The target is a polyketide cyclase/dehydrase from Halobacteriales, or possibly one domain of it.

Target sequence: MTLNPSETRIGELSFERTPDGPRLVVSREVDAAPAVVWNLLTDTHCWPEWGPSIVGVACEERFVRAGTRGHVRTVGGLELPFHVTECTDRRWTWRVAGVPATGHRVEPLREGCRVAFEVPPLAAAYTLVCWRALATIDQLARNA

Starting antibody Fv, numbered sequentially along each chain: VH: DVQLQESGPSLVKPSQTLSLTCSVTGDSISSKHWSWIRKFPGNRLEYMGYVPSDFSGYYNPSLKSRISITRDTSKNQYYLDLNSVTTEDTATYYCANDYFKYWGQGTLVTVSA VL: DIVLTQSPATLSVTPGNSVSLSCRASQSVEQGLHWYQQKSHESPRLLIKYGSTRESGIPSRFRGRGRGTRFRLSINSVETEDFGMYFCQQQQRNLETFGGGTKLEIK

Modelled complex:
């Protein structure tokens, strides 16, 4: 069984060093302006739309920035505090319930952008959730 | 396309409850934030709030003791109830989606005896 | 609350000339600032979102700029259908608030 080259370019998994240490990186090319995707990633009102594990967000700030705090409600009904640790240059990171969580970034391309989630290696299974999220982000960005 | 339409009485007596319905087509109200805004005589716009989920709803603090915004997903409608109205609540009431791209036509509600 | 101060309150212009409308926020709203046009007896119409992104279907003569606390809406070569009220609105922080508006009228 041989994957079609275009199928392998839709979604990618790699291992990268990040400012927060080594991470599993799940990414996807999206045919939309980088700013459109960045607004989807940073707009807390959009998180339940593309984040399969998030059903609600309680936060006084709509668009995250470094130091933003709030709570997320998960699909299992658990309410977890979050804290945005970095938000610069089309990359933002957070801690959830005191534990380092995903990183999120947008890389401009000649046409469109690459959207990536940075997953702590101990949470490798969460890459499956991230792939679903990327597919939804792609759909939302193209429809924006 | 998304369409919103306000409905309800155009005249309400002081001390009663103002009740309005927003009917939405072209999108589901089961998620996202769906808002009520009002425009007073003199062109002042006031954000009233958005329909709460179990977790994330919001009401304007100046209205918090009097306002309720609810939804019925089976009818794809959401509602405004404003208690104990006075003549100062006379305004054109709008429903709008989260990005405020789509607004209803607006409904004038007059509060008078 | 974040107060949005729009100036001028009224702007008289001859069609074909260009104008610029101001909106100042009392504290930073990042990119969470939007511009609306409202004509008599109509609902507000979204023109510019996130400070500078023109909404689909809005003519290119409308341009927004700004981030943080200072925002401007420019209309190059004003047309007769452009007269009416213009509002800014912030969505960065609860309570979401509107500016007092600028009336654009024929000179």
């Amino acid at each position: 069984m041989t994957l079609n080259p275009s199928e392998t370019r839709i979604g990618e998994l790699s291992f990268e060093r990040t400012p927060d240490g080594p991470r599993l990186v799940v990414s996807r090319e999206v045919d939309a302006a980088p700013a459109v995707v960045w607004n989807l990633l940073t707009d807390t009102h959009c998180w339940p739309e593309w984040g399969p594990s998030i059903v609600g967000v309680a936060c006084e700030e709509r668009f995250v920035r470094a130091g933003t705090r709030g709570h997320v409600r998960t699909v299992g009904g658990l309410e977890l505090p979050f804290h945005v640790t970095e938000c610069t240059d089309r990359r933002w990171t957070w801690r959830v319930a005191g534990v380092p969580a995903t990183g999120h970034r947008v890389e401009p391309l000649r046409e469109g952008c690459r959207v990536a989630f940075e997953v702590p290696p101990l949470a490798a299974a969460y890459t499956l959730v991230c792939w679903r999220a990327l597919a939804t982000i792609d759909q939302l960005a193209r429809n924006a | 396309d998304v369409q919103l339409q306000e409905s309800g009485p155009s005249l309400v007596k002081p001390s009663q409850t103002l009740s309005l319905t927003c009917s939405v087509t072209g999108d589901s109200i089961s998620s996202k934030h769906w808002s009520w805004i009002r425009k007073f005589p003199g062109n002042r716009l006031e954000y009233m709030g958005y329909v709460p989920s179990d977790f994330s709803g919001y009401y304007n603090p100046s209205l918090k003791s009097r306002i309720s915004i609810t939804r019925d997903t089976s009818k794809n409608q959401y509602y405004l109830d404003l208690n104990s109205v006075t003549t100062e609540d006379t305004a054109t009431y709008y429903c709008a989606n989260d990005y405020f791209k789509y607004w209803g036509q607006g409904t004038l509600v007059t509060v008078s005896a | 609350d974040i107060v949005l101060t729009q100036s001028p309150a009224t702007l008289s212009v001859t069609p074909g000339n260009s104008v610029s409308l101001s909106c100042r926020a009392s504290q930073s709203v990042e990119q969470g600032l939007h511009w609306y046009q409202q004509k008599s007896h109509e609902s507000p119409r979204l023109l510019i979102k996130y400070g500078s992104t023109r909404e689909s279907g809005i003519p290119s003569r409308f341009r927004g700029r700004g981030r943080g606390t200072r925002f401007r809406l420019s209309i190059n070569s004003v047309e007769t259908e452009d007269f009416g009220m213009y509002f800014c609105q912030q969505q960065q922080r609860n309570l979401e608030t509107f500016g007092g508006g600028t009336k654009l009228e024929i000179k």

All structures and binding outcomes here are computed predictions, and none comes from an assay.

Heavy S56, in CDR-H2, only grazes target V57. What is the net effect on predicted binding when the starting design takes the edit heavy S56Y?

There is essentially none. The tyrosine rests against target A58, but this small contact apparently adds little. The starting design remains the parent, the best so far and the base for further edits.

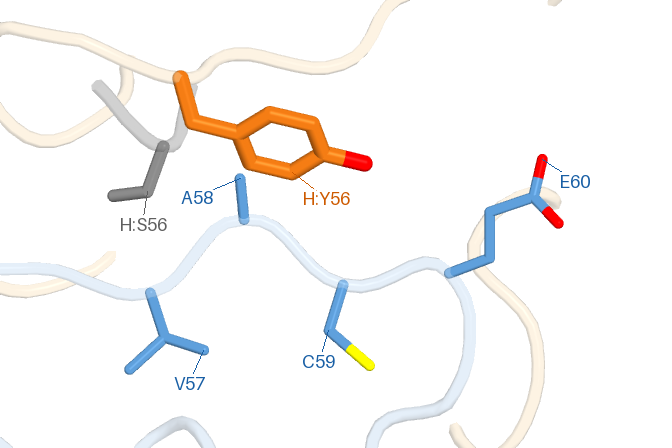
Heavy S56Y beside target V57, A58, C59 and E60, with the old side chain gray, the new one orange and the target blue. Dashes in these pictures mark polar contacts in a single prediction; a bond that most other predictions lack is treated as absent in the text.

Heavy Y50 in CDR-H2 brushes target H45, and light Y50 in CDR-L2 lies against target N39 and F63. Light R93 in CDR-L3 forms a salt bridge with target E61 but sits near the like charge of target R65. How do heavy Y50L, light Y50L and light R93H together look for binding?

Very poor: predicted binding deteriorates sharply, and the parent stays. The design has no reliable placement on the target, so its contacts cannot be read. Losing the aromatic rings or the positive charge could matter, but no single edit can be blamed.

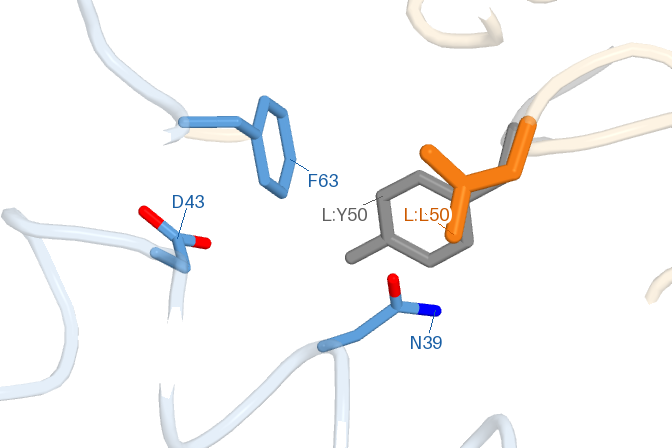
Light Y50L, laid onto the parent's pose, near target N39, D43 and F63.

Light Q91, in CDR-L3, leans on target R62 and hydrogen-bonds to it. Which direction does the predicted affinity move with light Q91L?

Upward, by a wide margin, and this design becomes the parent. The leucine gives up the hydrogen bond and settles against target F63. Meanwhile heavy D98 gains a backbone hydrogen bond to target R62, and light E30 closes in on target R65. A hydrophobic side chain probably suits the neighborhood of the phenylalanine, while other residues meet the arginine's polar needs.

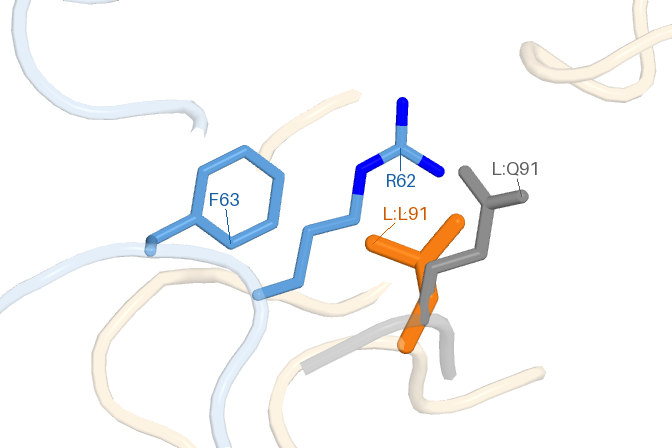
Light Q91L beside target R62 and F63.

Heavy H33, in CDR-H1, sits against H45 on a helix of the target. Does heavy H33Y strengthen or weaken the modelled complex?

It weakens it greatly, and the parent is kept. No dependable pose emerges. The larger ring may be hard to accommodate among this parent's side chains, though there are no contacts to confirm that.

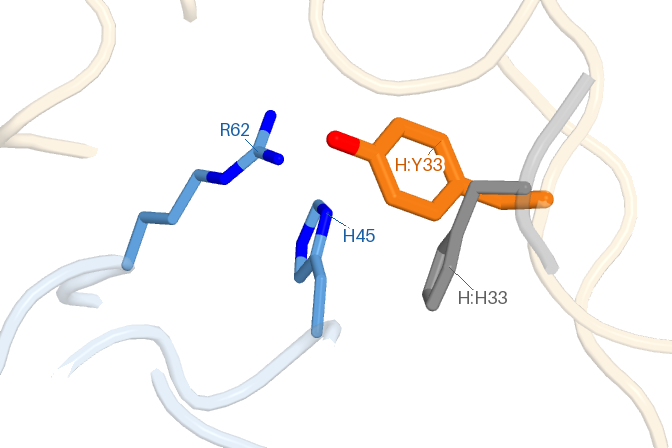
Heavy H33Y, laid onto the parent's pose, near target H45 and R62.

Light Y50 still spans target N39 and F63. What is the net effect on predicted binding when the parent is altered to give light Y50T?

A net loss, so the edit is dropped. Threonine scarcely reaches target N39 and leaves target F63 altogether, although light L91 picks up contact with target R62. The tyrosine's size and shape probably let it cover both the helix and the loop, which a short side chain cannot do.

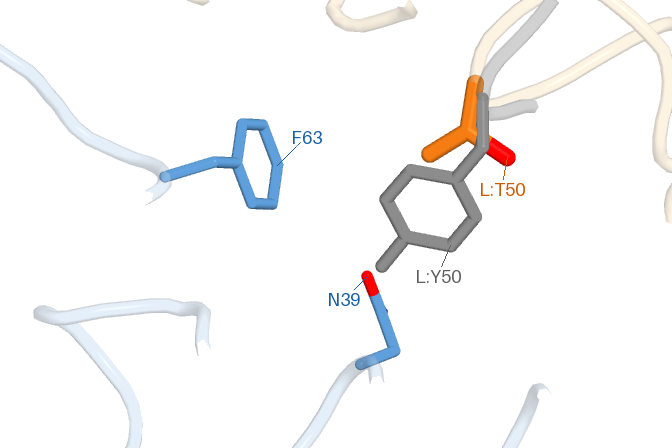
Light Y50T beside target N39 and F63.

Heavy D54 in CDR-H2 touches target V55. In CDR-H3, heavy D98 hydrogen-bonds to target H45 and R62 and pairs its charge with the latter, while heavy Y99 rests on target C46 and hydrogen-bonds to target E49. Light Y50 covers target N39 and F63. How does the combination of heavy D54S, D98S and Y99F with light Y50F look for binding?

Poor: predicted binding falls steeply, and the parent stands. The design finds no trustworthy pose. These edits strip away carboxylates and tyrosine hydroxyls together, so the combined loss of polar groups is a plausible cause, with no one edit singled out.

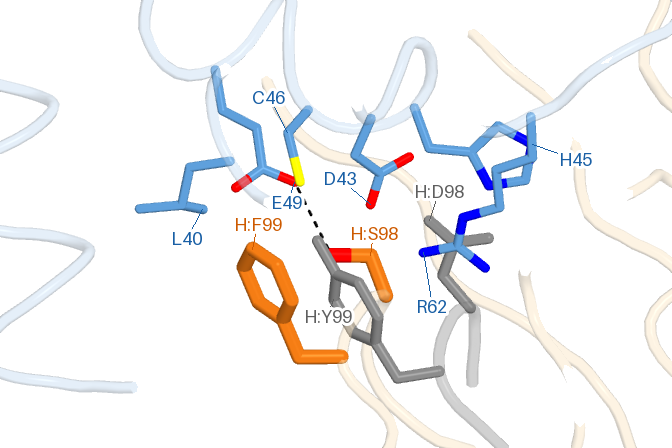
Heavy Y99F and D98S with target L40, D43, H45, C46, E49 and R62.

Heavy H33 contacts target H45, and heavy D98 engages target H45 and R62. Heavy F100 in CDR-H3 skims target R62, and light G32 in CDR-L1 skims target F63. Which way does the predicted affinity move with heavy H33Y, D98N and F100Y plus light G32Y?

Upward, and all these edits pass into the new parent. Heavy Y33 lies on target P48, and light Y32 puts a ring against target F63. Heavy N98 keeps hydrogen bonds to target H45 and R62 without a charge, while heavy Y100 remains peripheral. Heavy Y50 now presses on target H45, and light Q92 adds backbone pairing with target F63. In exchange, light L91 and Q92 stop packing against that phenylalanine, and light R93 loses its salt bridge.

The new ring contacts may outweigh the lost charge pairs, but the credit belongs to the set. Heavy H33Y is predicted to be very harmful alone, so its effect evidently depends on the accompanying edits.

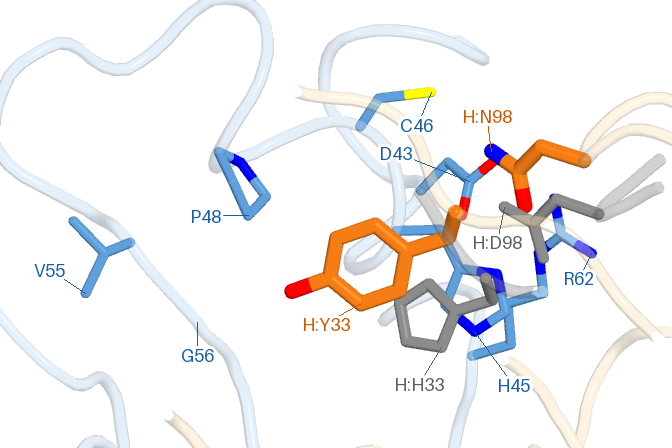
Heavy D98N and H33Y with target D43, H45, C46, P48, V55, G56 and R62.

Heavy S53 in CDR-H2 hydrogen-bonds to the backbone of target V55. Light Y32 and Y50 both meet target F63, and light Y50 also meets target N39. Light Q92 pairs with the backbone of target R62 and F63, touches target E61 and hydrogen-bonds to target R65. Do heavy S53Y and light Y32Q, Y50S and Q92W strengthen or weaken the predicted complex?

They weaken it severely, and none is kept. Light Q32 and S50 both hydrogen-bond to target N39, light Q32 still touches target F63, and heavy Y53 rests on target V55. Light W92 lies against target F63 and R65, but the glutamine's hydrogen bonds are gone. So are the bond from heavy N98 to target H45 and the salt bridge from light E30 to target R65. The new contacts seem a poor substitute for the tyrosine rings and the close pairing with the target loop.

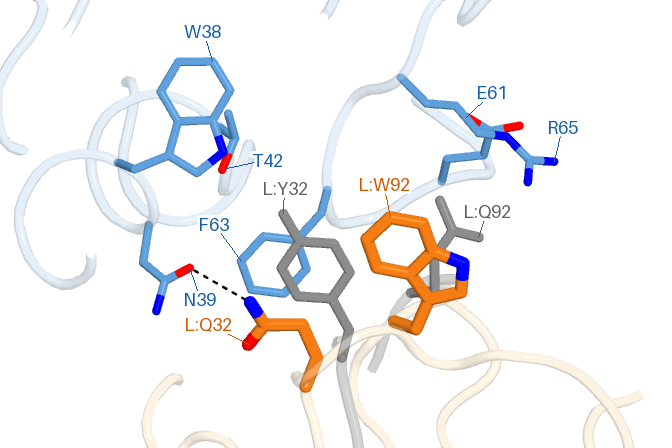
Light Q92W and Y32Q with target W38, N39, T42, E61, F63 and R65.

Light Y50 spans target N39 and F63, light L91 now touches target R62, and light Q92 bonds along the target loop. Nearby in CDR-L3, light N94 contacts target R62 and hydrogen-bonds to target H45 and the backbone of target C59 and E60. What is the net effect on predicted binding of light Y50R, L91I, Q92I and N94I?

A large net loss, leaving the parent in place. Light R50 bonds to target N39 but abandons target F63, which light I91 now touches. Light I92 is left with glancing contacts, and of the hydrogen bonds at light 94 only the backbone pairing with target E60 survives. Branched hydrophobic side chains at light 92 and 94 probably suit this polar loop badly, though the loss of light Y50 may also contribute.

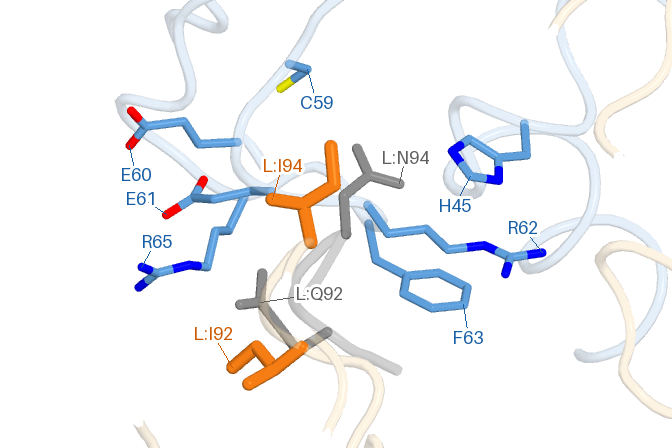
Light N94I and Q92I with target H45, C59, E60, E61, R62, F63 and R65.

Heavy N98 lies against target H45 and hydrogen-bonds to both it and target R62. How does heavy N98S look for binding?

Unremarkable, with predicted binding about unchanged and the parent retained. Serine keeps only the backbone hydrogen bond to target R62. Elsewhere, heavy K32 reaches target E49 and heavy Y33 bonds to the backbone of target V57, which may offset the loss. The asparagine side chain appears dispensable in this parent.

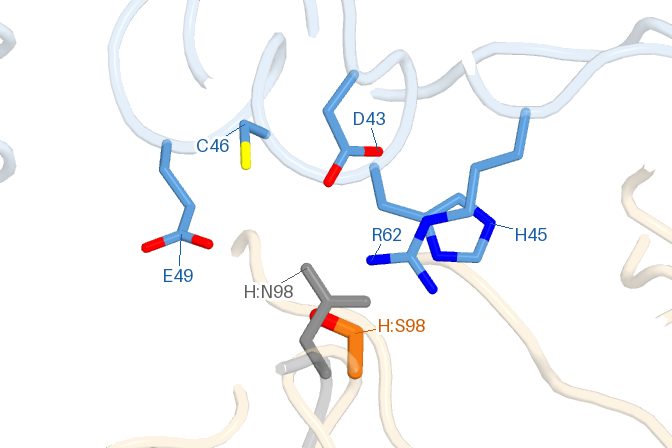
Heavy N98S with target D43, H45, C46, E49 and R62.

Light N94 links target H45 to the loop running from target C59 to R62. Where does the predicted affinity go with light N94S?

Nowhere much, and the parent stays. Serine loses target H45, as does the hydrogen bond from heavy N98, but it keeps the bonds to the backbone of target C59 and E60 and adds one to that of target R62. A small polar residue that can bond to the loop seems sufficient here.

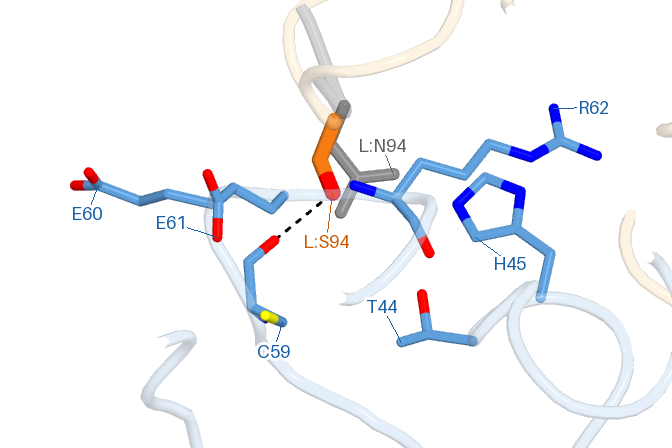
Light N94S with target T44, H45, C59, E60, E61 and R62.

Heavy Y33 rests on target P48, heavy Y99 rests on target C46, and heavy Y100 grazes target R62. Light S28, in CDR-L1, makes a backbone hydrogen bond to target R65. Do heavy Y33S, Y99V and Y100F with light S28P strengthen or weaken the modelled complex?

They do neither to any clear degree, and are not carried forward. Each new residue makes only faint contact, while heavy K32 and N98 pick up target E49. The contacts do not fully explain why so much can be given up, but these tyrosines appear replaceable, at least in this combination.

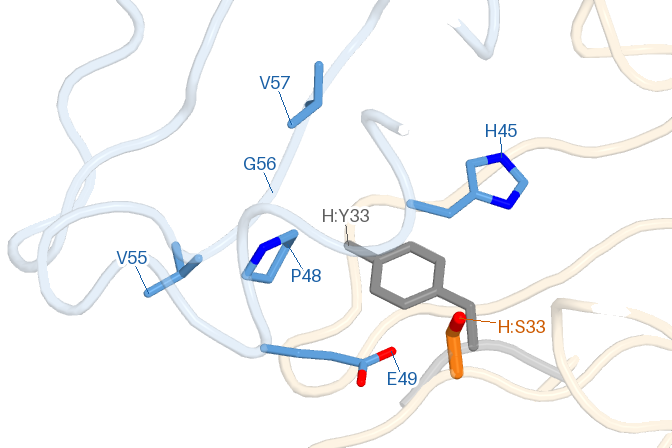
Heavy Y33S with target H45, P48, E49, V55, G56 and V57.

Heavy S53 bonds to the backbone of target V55, light E30 in CDR-L1 forms a salt bridge with target R65, and light L91 touches target R62. What is the net effect on predicted binding of heavy S53N with light E30D and L91I?

A net gain, and this design becomes the parent. Heavy N53 only brushes target V55, the shorter light D30 preserves the salt bridge, and light I91 lies against target F63. Renewed hydrophobic contact with the phenylalanine may help. However, light L91I is never tried alone and also appears in a design predicted to bind far worse, so it cannot take the credit itself.

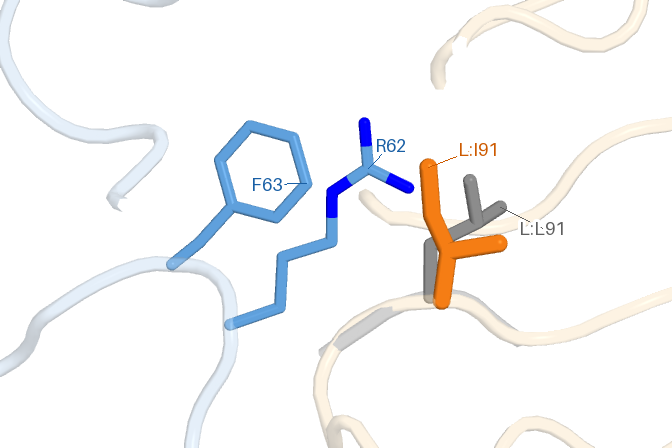
Light L91I beside target R62 and F63.

Heavy P52 in CDR-H2 and heavy K101 in CDR-H3 have no lasting contact with the target, while heavy Y99 rests on target C46 and hydrogen-bonds to target E49. How do heavy P52L, Y99R and K101D look for binding?

Neutral: predicted binding holds roughly level, and the parent is kept. Heavy L52 reaches target P48, heavy R99 merely skirts target L40 and C46, and heavy D101 stays out of contact. Hydrogen bonds from heavy N98 to target H45 and from light Q92 to target R65 also lapse. The leucine's new contact may balance these losses.

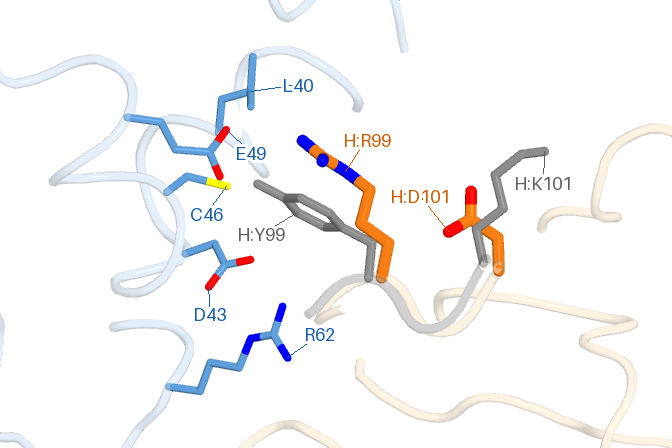
Heavy Y99R and K101D with target L40, D43, C46, E49 and R62.

Light R93 lies along target E60 and E61. Which direction does the predicted affinity move with light R93K?

It stays put, as does the parent. Lysine touches target E60, E61 and R62 only lightly. Heavy Y50 gains a hydrogen bond to target H45, while light Q92 loses its bond to target R65. Either long, positive side chain seems acceptable beside these acidic residues.

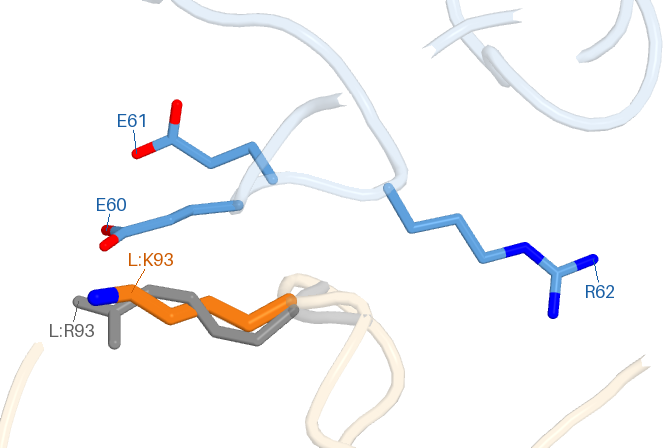
Light R93K with target E60, E61 and R62.

The best design overall carries heavy H33Y, S53N, D98N and F100Y with light E30D, G32Y and Q91I. It is predicted to bind far better than the start, and its interface is modelled with confidence.

Final sequence: VH: DVQLQESGPSLVKPSQTLSLTCSVTGDSISSKYWSWIRKFPGNRLEYMGYVPNDFSGYYNPSLKSRISITRDTSKNQYYLDLNSVTTEDTATYYCANNYYKYWGQGTLVTVSA VL: DIVLTQSPATLSVTPGNSVSLSCRASQSVDQYLHWYQQKSHESPRLLIKYGSTRESGIPSRFRGRGRGTRFRLSINSVETEDFGMYFCQQIQRNLETFGGGTKLEIK

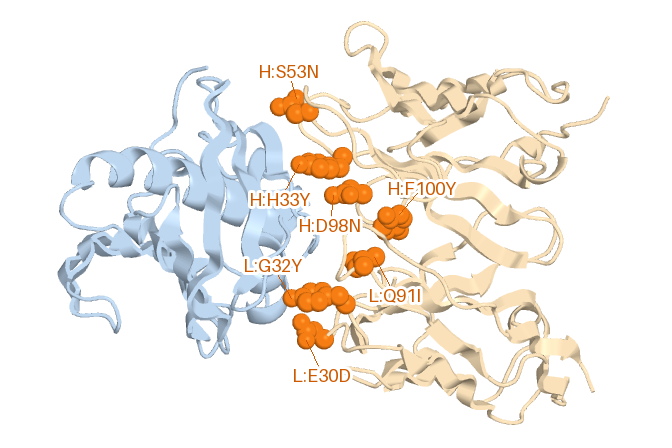
The final complex, with the target pale blue, the binder pale orange and the side chains that differ from the start shown as orange spheres.

The predictions favor a binder whose light chain grips the target loop from C59 to R65. Around target F63, they favor a hydrophobic residue at light 91, the clearest gain from a single edit, and tyrosines at light 32 and 50. Every design that replaces light Y50 is predicted to bind less well, although only threonine is tested alone. Along the loop's backbone, they favor polar residues: glutamine at light 92, and asparagine or serine at light 94. The best design also answers the loop's charges, with light D30 against target R65, light E96 against target R62 and light R93, for which lysine serves too, beside target E60 and E61.

The heavy chain covers target H45, C46, P48 and E49 with tyrosines at heavy 33, 50 and 99, helped by heavy K32 and N98, while heavy F55 lies on target G56 and R73. This side appears more forgiving: heavy 98 accepts serine in the improved design, and heavy 33 and 99 can change in some combinations.

The predictions argue against shrinking light Y50, against combinations that put bulky hydrophobic residues at light 92 or 94, and against stripping several polar groups at once. They also caution against judging an edit apart from its neighbors, as heavy H33Y shows.